Side-chain swaps in an antibody against a Cytophagales DUF1330 domain-containing protein

Target sequence: METPPKAYLVLDLEVTDPAGMARYREQALPLVVQYGGRTIIRELNPVTLEGDWKPKAFVVHEFKDREAALRFYHSEEYAPLKALRNASTRSNGVLVDGLS

Starting antibody Fv: VH: QVQLQQSDAELVKPGASVKISCKASGYDSDNLVMHWVKQKPEQGLEWIGYIIAIYDLQKYNEKFKGKATLTADKSSSTAYMQLNSLTSEDSAVYFCKMQPQPYWGQGTTLTVSS VL: DIVMTQSQKFMSTSLGNRVSVTCKASQNVNKALAWFQQKPGQSPKTLIYSASTRLSGVPDRFTGSGSGTDFTLTINNVQSEDLAEYFCQQSFYLPFTFGGGTKLEIK

Structure prediction before any mutation:
Amino acid sequence: METPPKAYLVLDLEVTDPAGMARYREQALPLVVQYGGRTIIRELNPVTLEGDWKPKAFVVHEFKDREAALRFYHSEEYAPLKALRNASTRSNGVLVDGLS
Amino acid sequence: QVQLQQSDAELVKPGASVKISCKASGYDSDNLVMHWVKQKPEQGLEWIGYIIAIYDLQKYNEKFKGKATLTADKSSSTAYMQLNSLTSEDSAVYFCKMQPQPYWGQGTTLTVSS
Amino acid sequence: DIVMTQSQKFMSTSLGNRVSVTCKASQNVNKALAWFQQKPGQSPKTLIYSASTRLSGVPDRFTGSGSGTDFTLTINNVQSEDLAEYFCQQSFYLPFTFGGGTKLEIK
Repeated sequence: METPPKAYLVLDLEVTDPAGMARYREQALPLVVQYGGRTIIRELNPVTLEGDWKPKAFVVHEFKDREAALRFYHSEEYAPLKALRNASTRSNGVLVDGLS
Repeated sequence: QVQLQQSDAELVKPGASVKISCKASGYDSDNLVMHWVKQKPEQGLEWIGYIIAIYDLQKYNEKFKGKATLTADKSSSTAYMQLNSLTSEDSAVYFCKMQPQPYWGQGTTLTVSS
Repeated sequence: DIVMTQSQKFMSTSLGNRVSVTCKASQNVNKALAWFQQKPGQSPKTLIYSASTRLSGVPDRFTGSGSGTDFTLTINNVQSEDLAEYFCQQSFYLPFTFGGGTKLEIK
């Protein structure tokens, strides 16, 4: 097929302000859906199997393609929510393509 | 182009329940996020809550918990709001509003009459 | 709950004039503010979201400005079809809340 692969916004998170994070989720979740995404992983207790990486929480949003994920991430609606997440967590994020 | 079509006006007795529908046409049902809003003359607009259809997940304004129940049928792109234990305070126009904007439903007038 | 205050309930103006509708939030809502137009007997129509972003199909004579707590919808070159009530809504905190509305009358 000539369609682009799905894209995955992957976040590891350490919540530092639980109230801020709860507020973030209330509005970020519908916004992800608005931009054609869906949350396929929300793991609050990841099991470390090897190495030094010990994420506290692990979230994956699947998007139709990379363009949709970037429209969400850089949207005006998301900007204040991104700031709230950054104030409420220590987090790392990447955007990756799936195989299909 | 997206259109939101709500069910017809309702005249009901106190204590009854009503279920208002809102059908989204021209939209992918997998991405349906529907908000509901109450408008009373002279009292303005109140946000009732939203439903995310793919998760069957609702968030309610605390004022409307127990009064309103939001559901959706993804296969028909239709959202529903059930209002229970109706009183005259529930008489209003109710709108559905899809996220993303700008489209609102045409409104459903509910009259609760003893 | 965040209280959204539109201090003027009524405004009267003439065709071609400039009018400003104000909205004040009881707390900082960043730029998460929308403006709606509701004509008599009709459902609301969204004009502006994120404080200043005009929706497609909305005339450029409508502009939004502000952030934090103080927001303004400006209508330049007022036309007869602008007869309506204008509401603001914040979407930064749940529950989302609306201003009380400002009715614009055109002489």

The site centres on a helical stretch of the target, where nonpolar Leu29, Pro30 and Val33 lie among polar Arg23, Glu26, Gln27 and Gln34. It extends to strand residues Arg38 and Thr39, and to a patch around Glu77 and Pro80. All structures and binding outcomes here are computed predictions, not experimental measurements.

Antibody residues are marked heavy or light, and numbering runs sequentially along each chain. Each step changes the working design, meaning the best so far, and is compared with it.

Step 1. Light Phe92 in CDR-L3 rests against target Arg23 and Pro80, and its backbone hydrogen-bonds to Arg23 and Gln27. Is light F92K good or bad for predicted binding? Prediction: Very bad. No reliable pose emerges, and the swap is dropped. Lysine probably sacrifices ring packing while bringing positive charge near target Arg23.

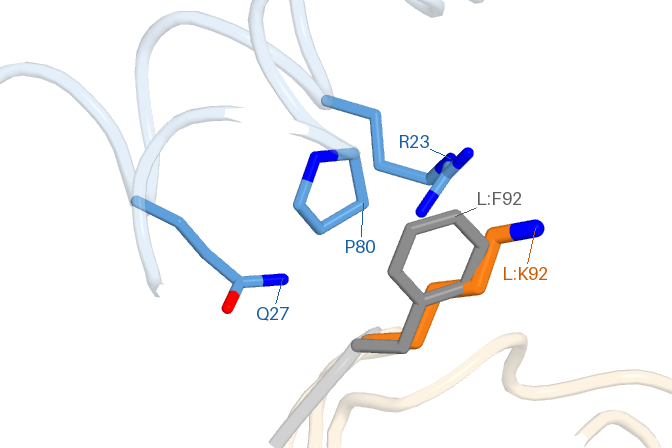
Light F92K overlaid on the earlier pose, with the old side chain gray, the new one orange, and target Arg23, Gln27 and Pro80 blue. These views use one predicted model apiece and draw its polar contacts as dashes; a bond that most other predictions lack is treated as absent in the text.

Step 2. Heavy Ile54 touches target Arg38, light Ala32 has no steady contact, and light Tyr93 touches target Arg23. With heavy I54L, light A32R and light Y93W, would the modelled complex be more or less stable? Prediction: More stable, and all three enter the working design. Heavy Leu54 keeps its contact, light Arg32 forms a salt bridge with target Glu77, and light Trp93 grazes target Gln27. Elsewhere, hydrogen bonds appear to target Pro30, Gln34 and Glu77, while some packing is lost. The charge pairing may help, but no swap can be credited alone.

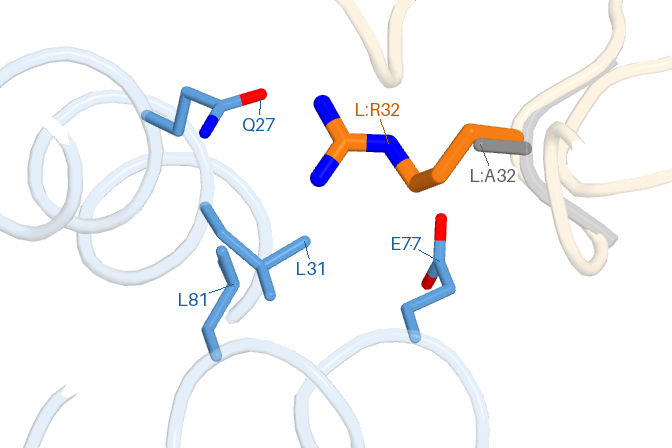
Light A32R near target Gln27, Leu31, Glu77 and Leu81, with the old binder overlaid on the new pose.

Step 3. Light Phe92 now rests against target Pro80. Is the effect of light F92K on predicted affinity positive, negative or null in this setting? Prediction: Strongly negative. The antibody cannot be placed reliably, so phenylalanine stays. Its flat ring likely suits the proline better than a flexible, charged chain does.

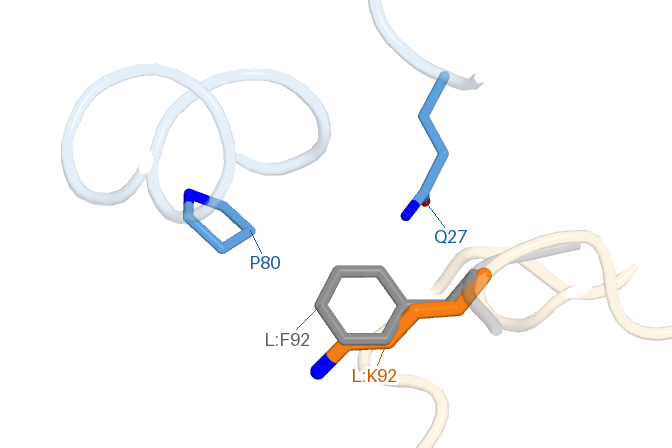
Light F92K with target Gln27 and Pro80.

Step 4. Heavy Val33 in CDR-H1 sits against target Pro30 and Val33. Good or bad for predicted binding: heavy V33T? Prediction: Very bad. The pose becomes uncertain, and valine stays. Threonine has nearly the same shape, so the likely cost is a hydroxyl pressed against a nonpolar surface.

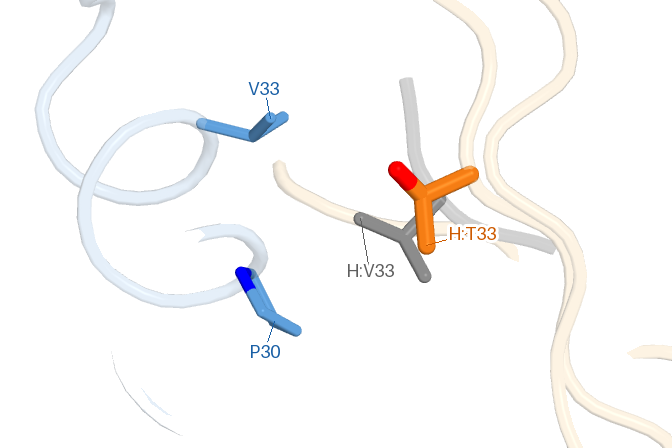
Heavy V33T overlaid on the earlier pose, with target Pro30 and Val33.

Step 5. If heavy V33L lengthened the side chain touching target Pro30 and Val33, would the modelled complex be more or less stable? Prediction: Less stable, so it is dropped. Leucine keeps both contacts, but heavy Gln99 and Pro100 lose their hydrogen bonds to target Gln34. New bonds from heavy Tyr55 and light Arg32 apparently do not compensate. The extra bulk may shift the neighbouring loop.

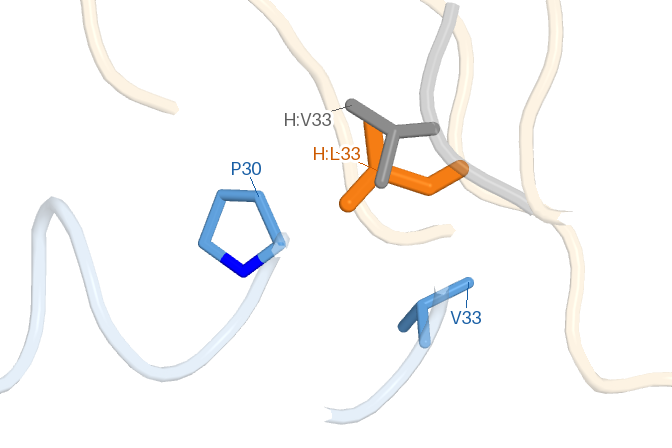
Heavy V33L with target Pro30 and Val33.

Step 6. Heavy Leu32 grazes target Val33, heavy Tyr55 hydrogen-bonds to the backbone of target Thr39, and the heavy Pro100 backbone bonds to target Gln34. Is the joint effect of heavy L32I, Y55W and P100V on predicted affinity positive, negative or null? Prediction: Strongly negative. No dependable pose results, and none is kept. With all three heavy CDRs altered, this step cannot assign the blame.

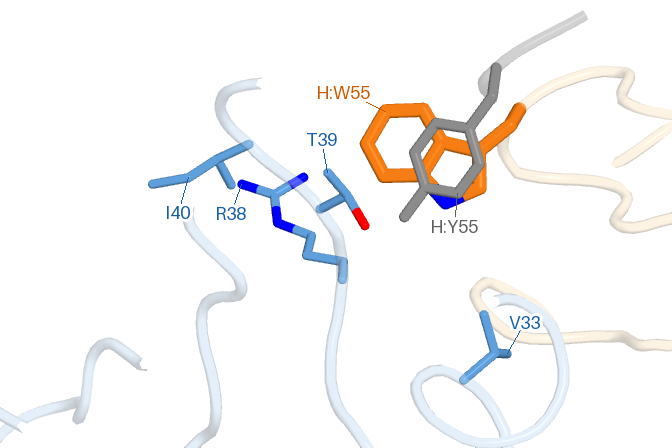
Heavy Y55W with target Val33, Arg38, Thr39 and Ile40.

Step 7. Heavy Leu54 in CDR-H2 lies against target Arg38. Is heavy L54S good or bad for predicted binding? Prediction: Bad, so leucine stays. Serine hardly reaches the arginine, suggesting that a larger nonpolar group is needed to cover the hydrocarbon part of that side chain.

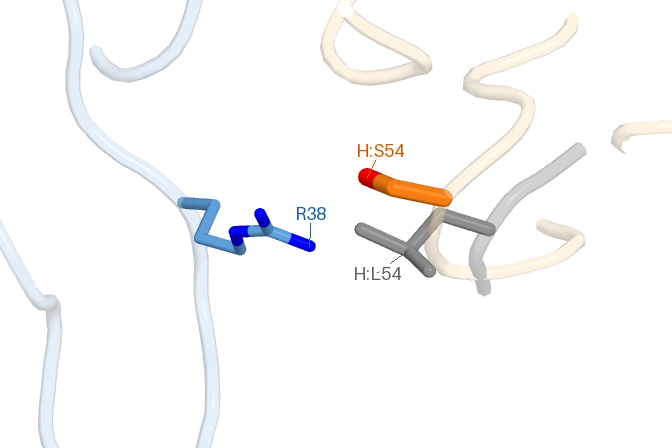
Heavy L54S with target Arg38.

Step 8. Heavy Asn31 and Tyr50 hydrogen-bond to the target backbone at Gly37 and Glu26, and touch target Val33 and Pro30, respectively. Heavy Pro100 engages target Gln34. Would heavy N31H, Y50K and P100V make the modelled complex more or less stable? Prediction: Much less stable. The placement is unreliable, and all are discarded. Disturbed hydrogen bonds or lost aromatic packing could be responsible, but the effects cannot be separated.

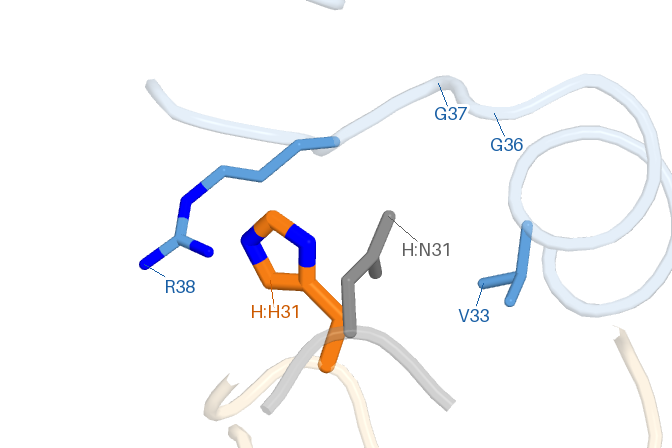
Heavy N31H overlaid on the earlier pose, with target Val33, Gly36, Gly37 and Arg38.

Step 9. Heavy Val33 still meets target Pro30 and Val33. Is the effect of heavy V33Y on predicted affinity positive, negative or null? Prediction: Strongly negative. No clear pose emerges, and valine remains. Tyrosine is probably too large for a spot where even leucine fares worse.

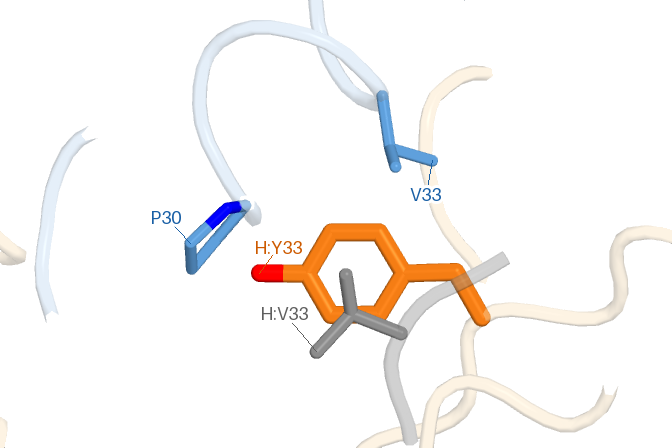
Heavy V33Y with target Pro30 and Val33.

Step 10. Heavy Gln99 in CDR-H3 hydrogen-bonds to target Gln34 and to the backbone of target Pro30. Good or bad for predicted binding: heavy Q99E? Prediction: Very bad. The complex has no trustworthy arrangement, so glutamine stays. Its amide can donate a hydrogen bond to a backbone carbonyl, whereas charged glutamate cannot, which likely explains the loss.

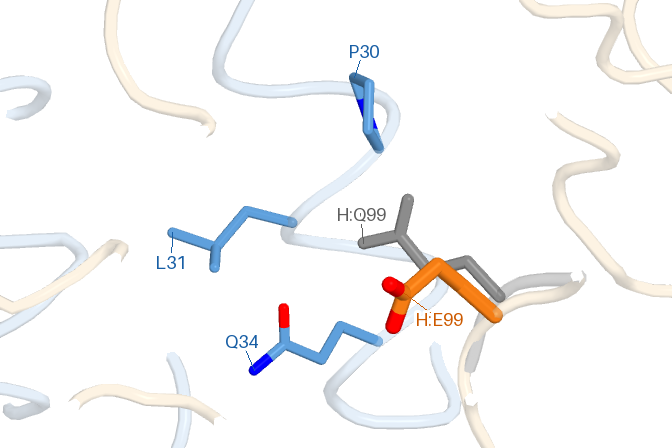
Heavy Q99E with target Pro30, Leu31 and Gln34.

Step 11. Heavy Leu57 in CDR-H2 only brushes target Arg25 and Leu29. With heavy L57D, would the modelled complex be more or less stable? Prediction: Much less stable. The pose is uncertain, and the swap is dropped. Such faint contacts do not explain so large an effect; leucine may support the loop's shape.

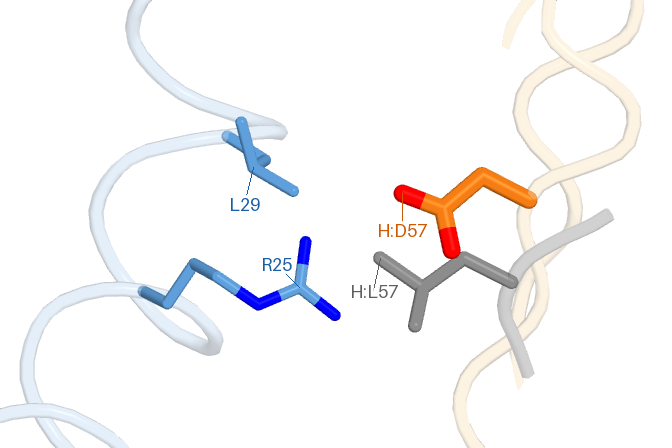
Heavy L57D with target Arg25 and Leu29.

Step 12. Heavy Asp30 and light Arg32 form salt bridges with target Arg38 and Glu77, respectively, while light Asn30 touches target Pro80. Is the effect of heavy D30L, light N30F and light R32Y on predicted affinity positive, negative or null? Prediction: Strongly negative. No reliable complex emerges, and none is kept. Removing both charge pairs while adding rings to CDR-L1 may be too disruptive, though no single cause is isolated.

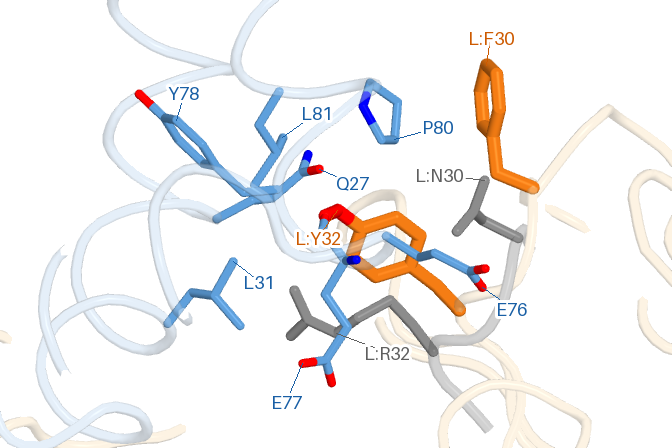
Light R32Y and N30F with target residues including Gln27, Glu77, Pro80 and Leu81.

Step 13. Heavy Pro100 in CDR-H3 lies against target Gln34 and hydrogen-bonds to it through its backbone. Is heavy P100G good or bad for predicted binding? Prediction: Good, and it joins the working design. Glycine scarcely contacts target Gln34, but heavy Ile52 gains packing with target Val33, and heavy Tyr55 with target Leu29 and Val33. Some contacts with target Gly37, Arg38 and Thr39 disappear. A more flexible loop may let the heavy chain settle onto the helix's nonpolar face.

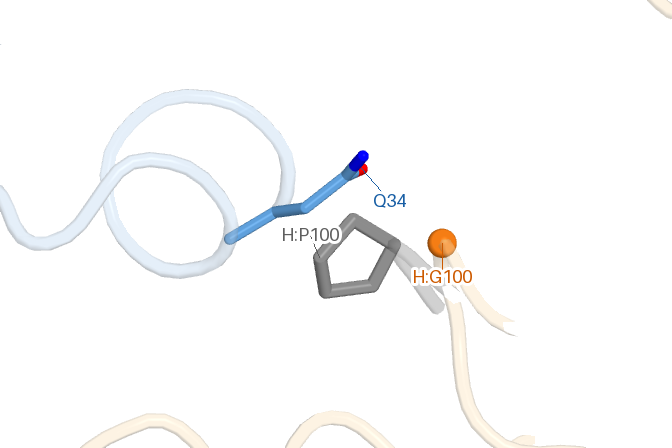
Heavy P100G near target Gln34, with the old binder overlaid on the new pose.

Step 14. With heavy Gly100 in place, heavy Val33 still touches target Pro30 and Val33. Would heavy V33L now make the modelled complex more or less stable? Prediction: Much less stable. This time no dependable pose remains, and valine stays. Closer packing nearby may leave even less room for leucine.

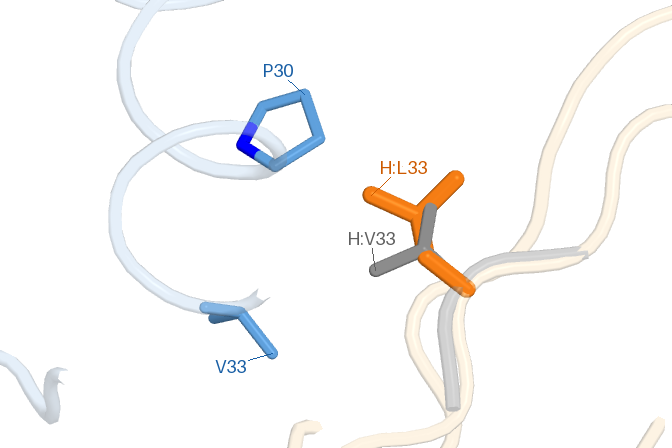
Heavy V33L overlaid on the earlier pose, with target Pro30 and Val33.

Step 15. Light Asn30 in CDR-L1 rests against target Pro80. Is the effect of light N30H on predicted affinity positive, negative or null? Prediction: Roughly null, so asparagine stays. Histidine makes the same contact, suggesting that either polar side chain covers the proline adequately.

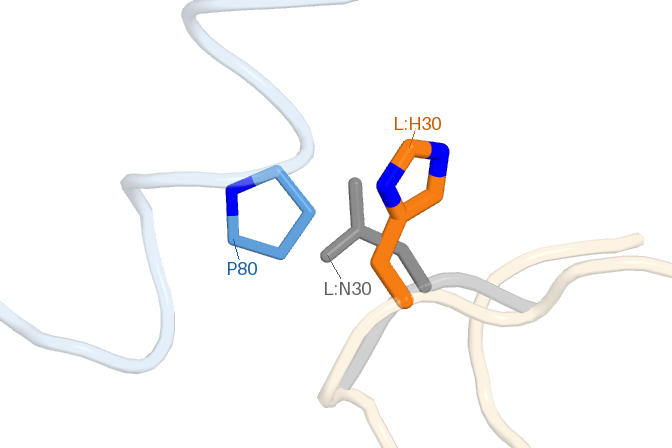
Light N30H with target Pro80.

Step 16. In the working design, light Phe96 in CDR-L3 touches target Gln27. Good or bad for predicted binding: light F96N? Prediction: Good, and it is carried forward. Asparagine hydrogen-bonds to target Gln27, and the light Ser91 backbone replaces that of light Phe92 as another partner for it. Heavy Lys59 loses packing with target Glu26. An amide probably satisfies the glutamine's polar tip better than a phenyl ring does.

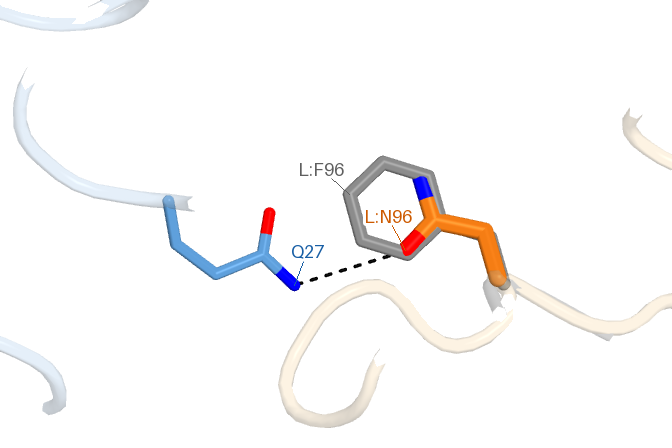
Light F96N with target Gln27.

Step 17. Heavy Tyr55 in CDR-H2 covers target Leu29 and Val33 and hydrogen-bonds to the backbone of target Thr39. With heavy Y55W alone, would the modelled complex be more or less stable? Prediction: Much less stable, so tyrosine stays. Tryptophan touches target Thr39 but loses the hydrogen bond and helix contacts, and heavy Ile52 slips off target Val33. Tyrosine's ring and hydroxyl seem to bridge helix and strand in a way that the bulkier indole cannot.

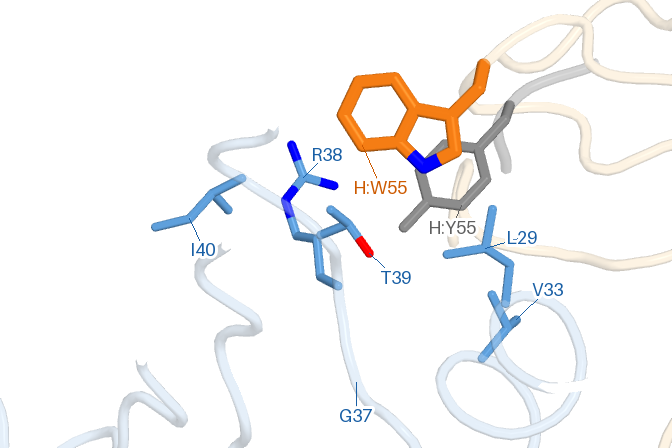
Heavy Y55W with target residues including Leu29, Val33 and Thr39.

Step 18. Light Tyr49, a framework residue, lies against target Glu77. Is the effect of light Y49L on predicted affinity positive, negative or null? Prediction: About null, and tyrosine is retained. Leucine only skims target Glu77, and light Thr53 loses its hydrogen bond to target Glu76, so these contacts probably contribute little.

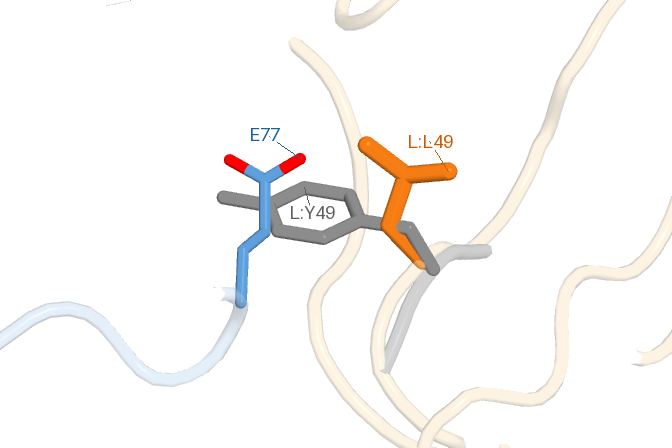
Light Y49L with target Glu77.

The best design overall carries heavy I54L and P100G with light A32R, Y93W and F96N. It is predicted to bind far better than the starting antibody, and its interface is modelled with confidence.

Final sequence: VH: QVQLQQSDAELVKPGASVKISCKASGYDSDNLVMHWVKQKPEQGLEWIGYIIALYDLQKYNEKFKGKATLTADKSSSTAYMQLNSLTSEDSAVYFCKMQGQPYWGQGTTLTVSS VL: DIVMTQSQKFMSTSLGNRVSVTCKASQNVNKRLAWFQQKPGQSPKTLIYSASTRLSGVPDRFTGSGSGTDFTLTINNVQSEDLAEYFCQQSFWLPNTFGGGTKLEIK

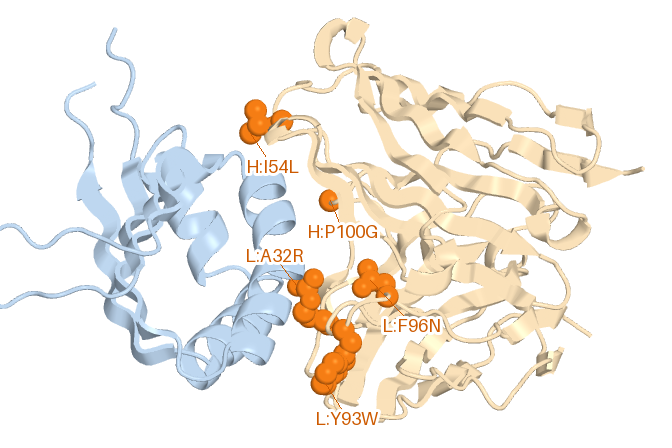
The whole final complex, with the target pale blue, the binder pale orange, and side chains that differ from the start as orange spheres.

What does this target want from a binder? The predictions favor a close nonpolar fit over target Leu29, Pro30 and Val33, with a small valine at heavy 33 and a tyrosine at heavy 55 that also reaches the backbone of target Thr39. Around that core they favor leucine at heavy 54 and 57, a flexible glycine at heavy 100, and an aromatic ring at light 92 against target Pro80.

The target's glutamines appear to prefer neutral amides: heavy Gln99 for target Gln34, and light Asn96 for target Gln27. Light Arg32, which in the final model bonds to the backbone of target Glu77 and touches Pro80 and Leu81, is supported only as part of a combined change. Light 30 and 49 each tolerate the single swap tried. The predictions argue against a larger or polar residue at heavy 33, serine at heavy 54, tryptophan at heavy 55, negative charge at heavy 57 or 99, and lysine at light 92.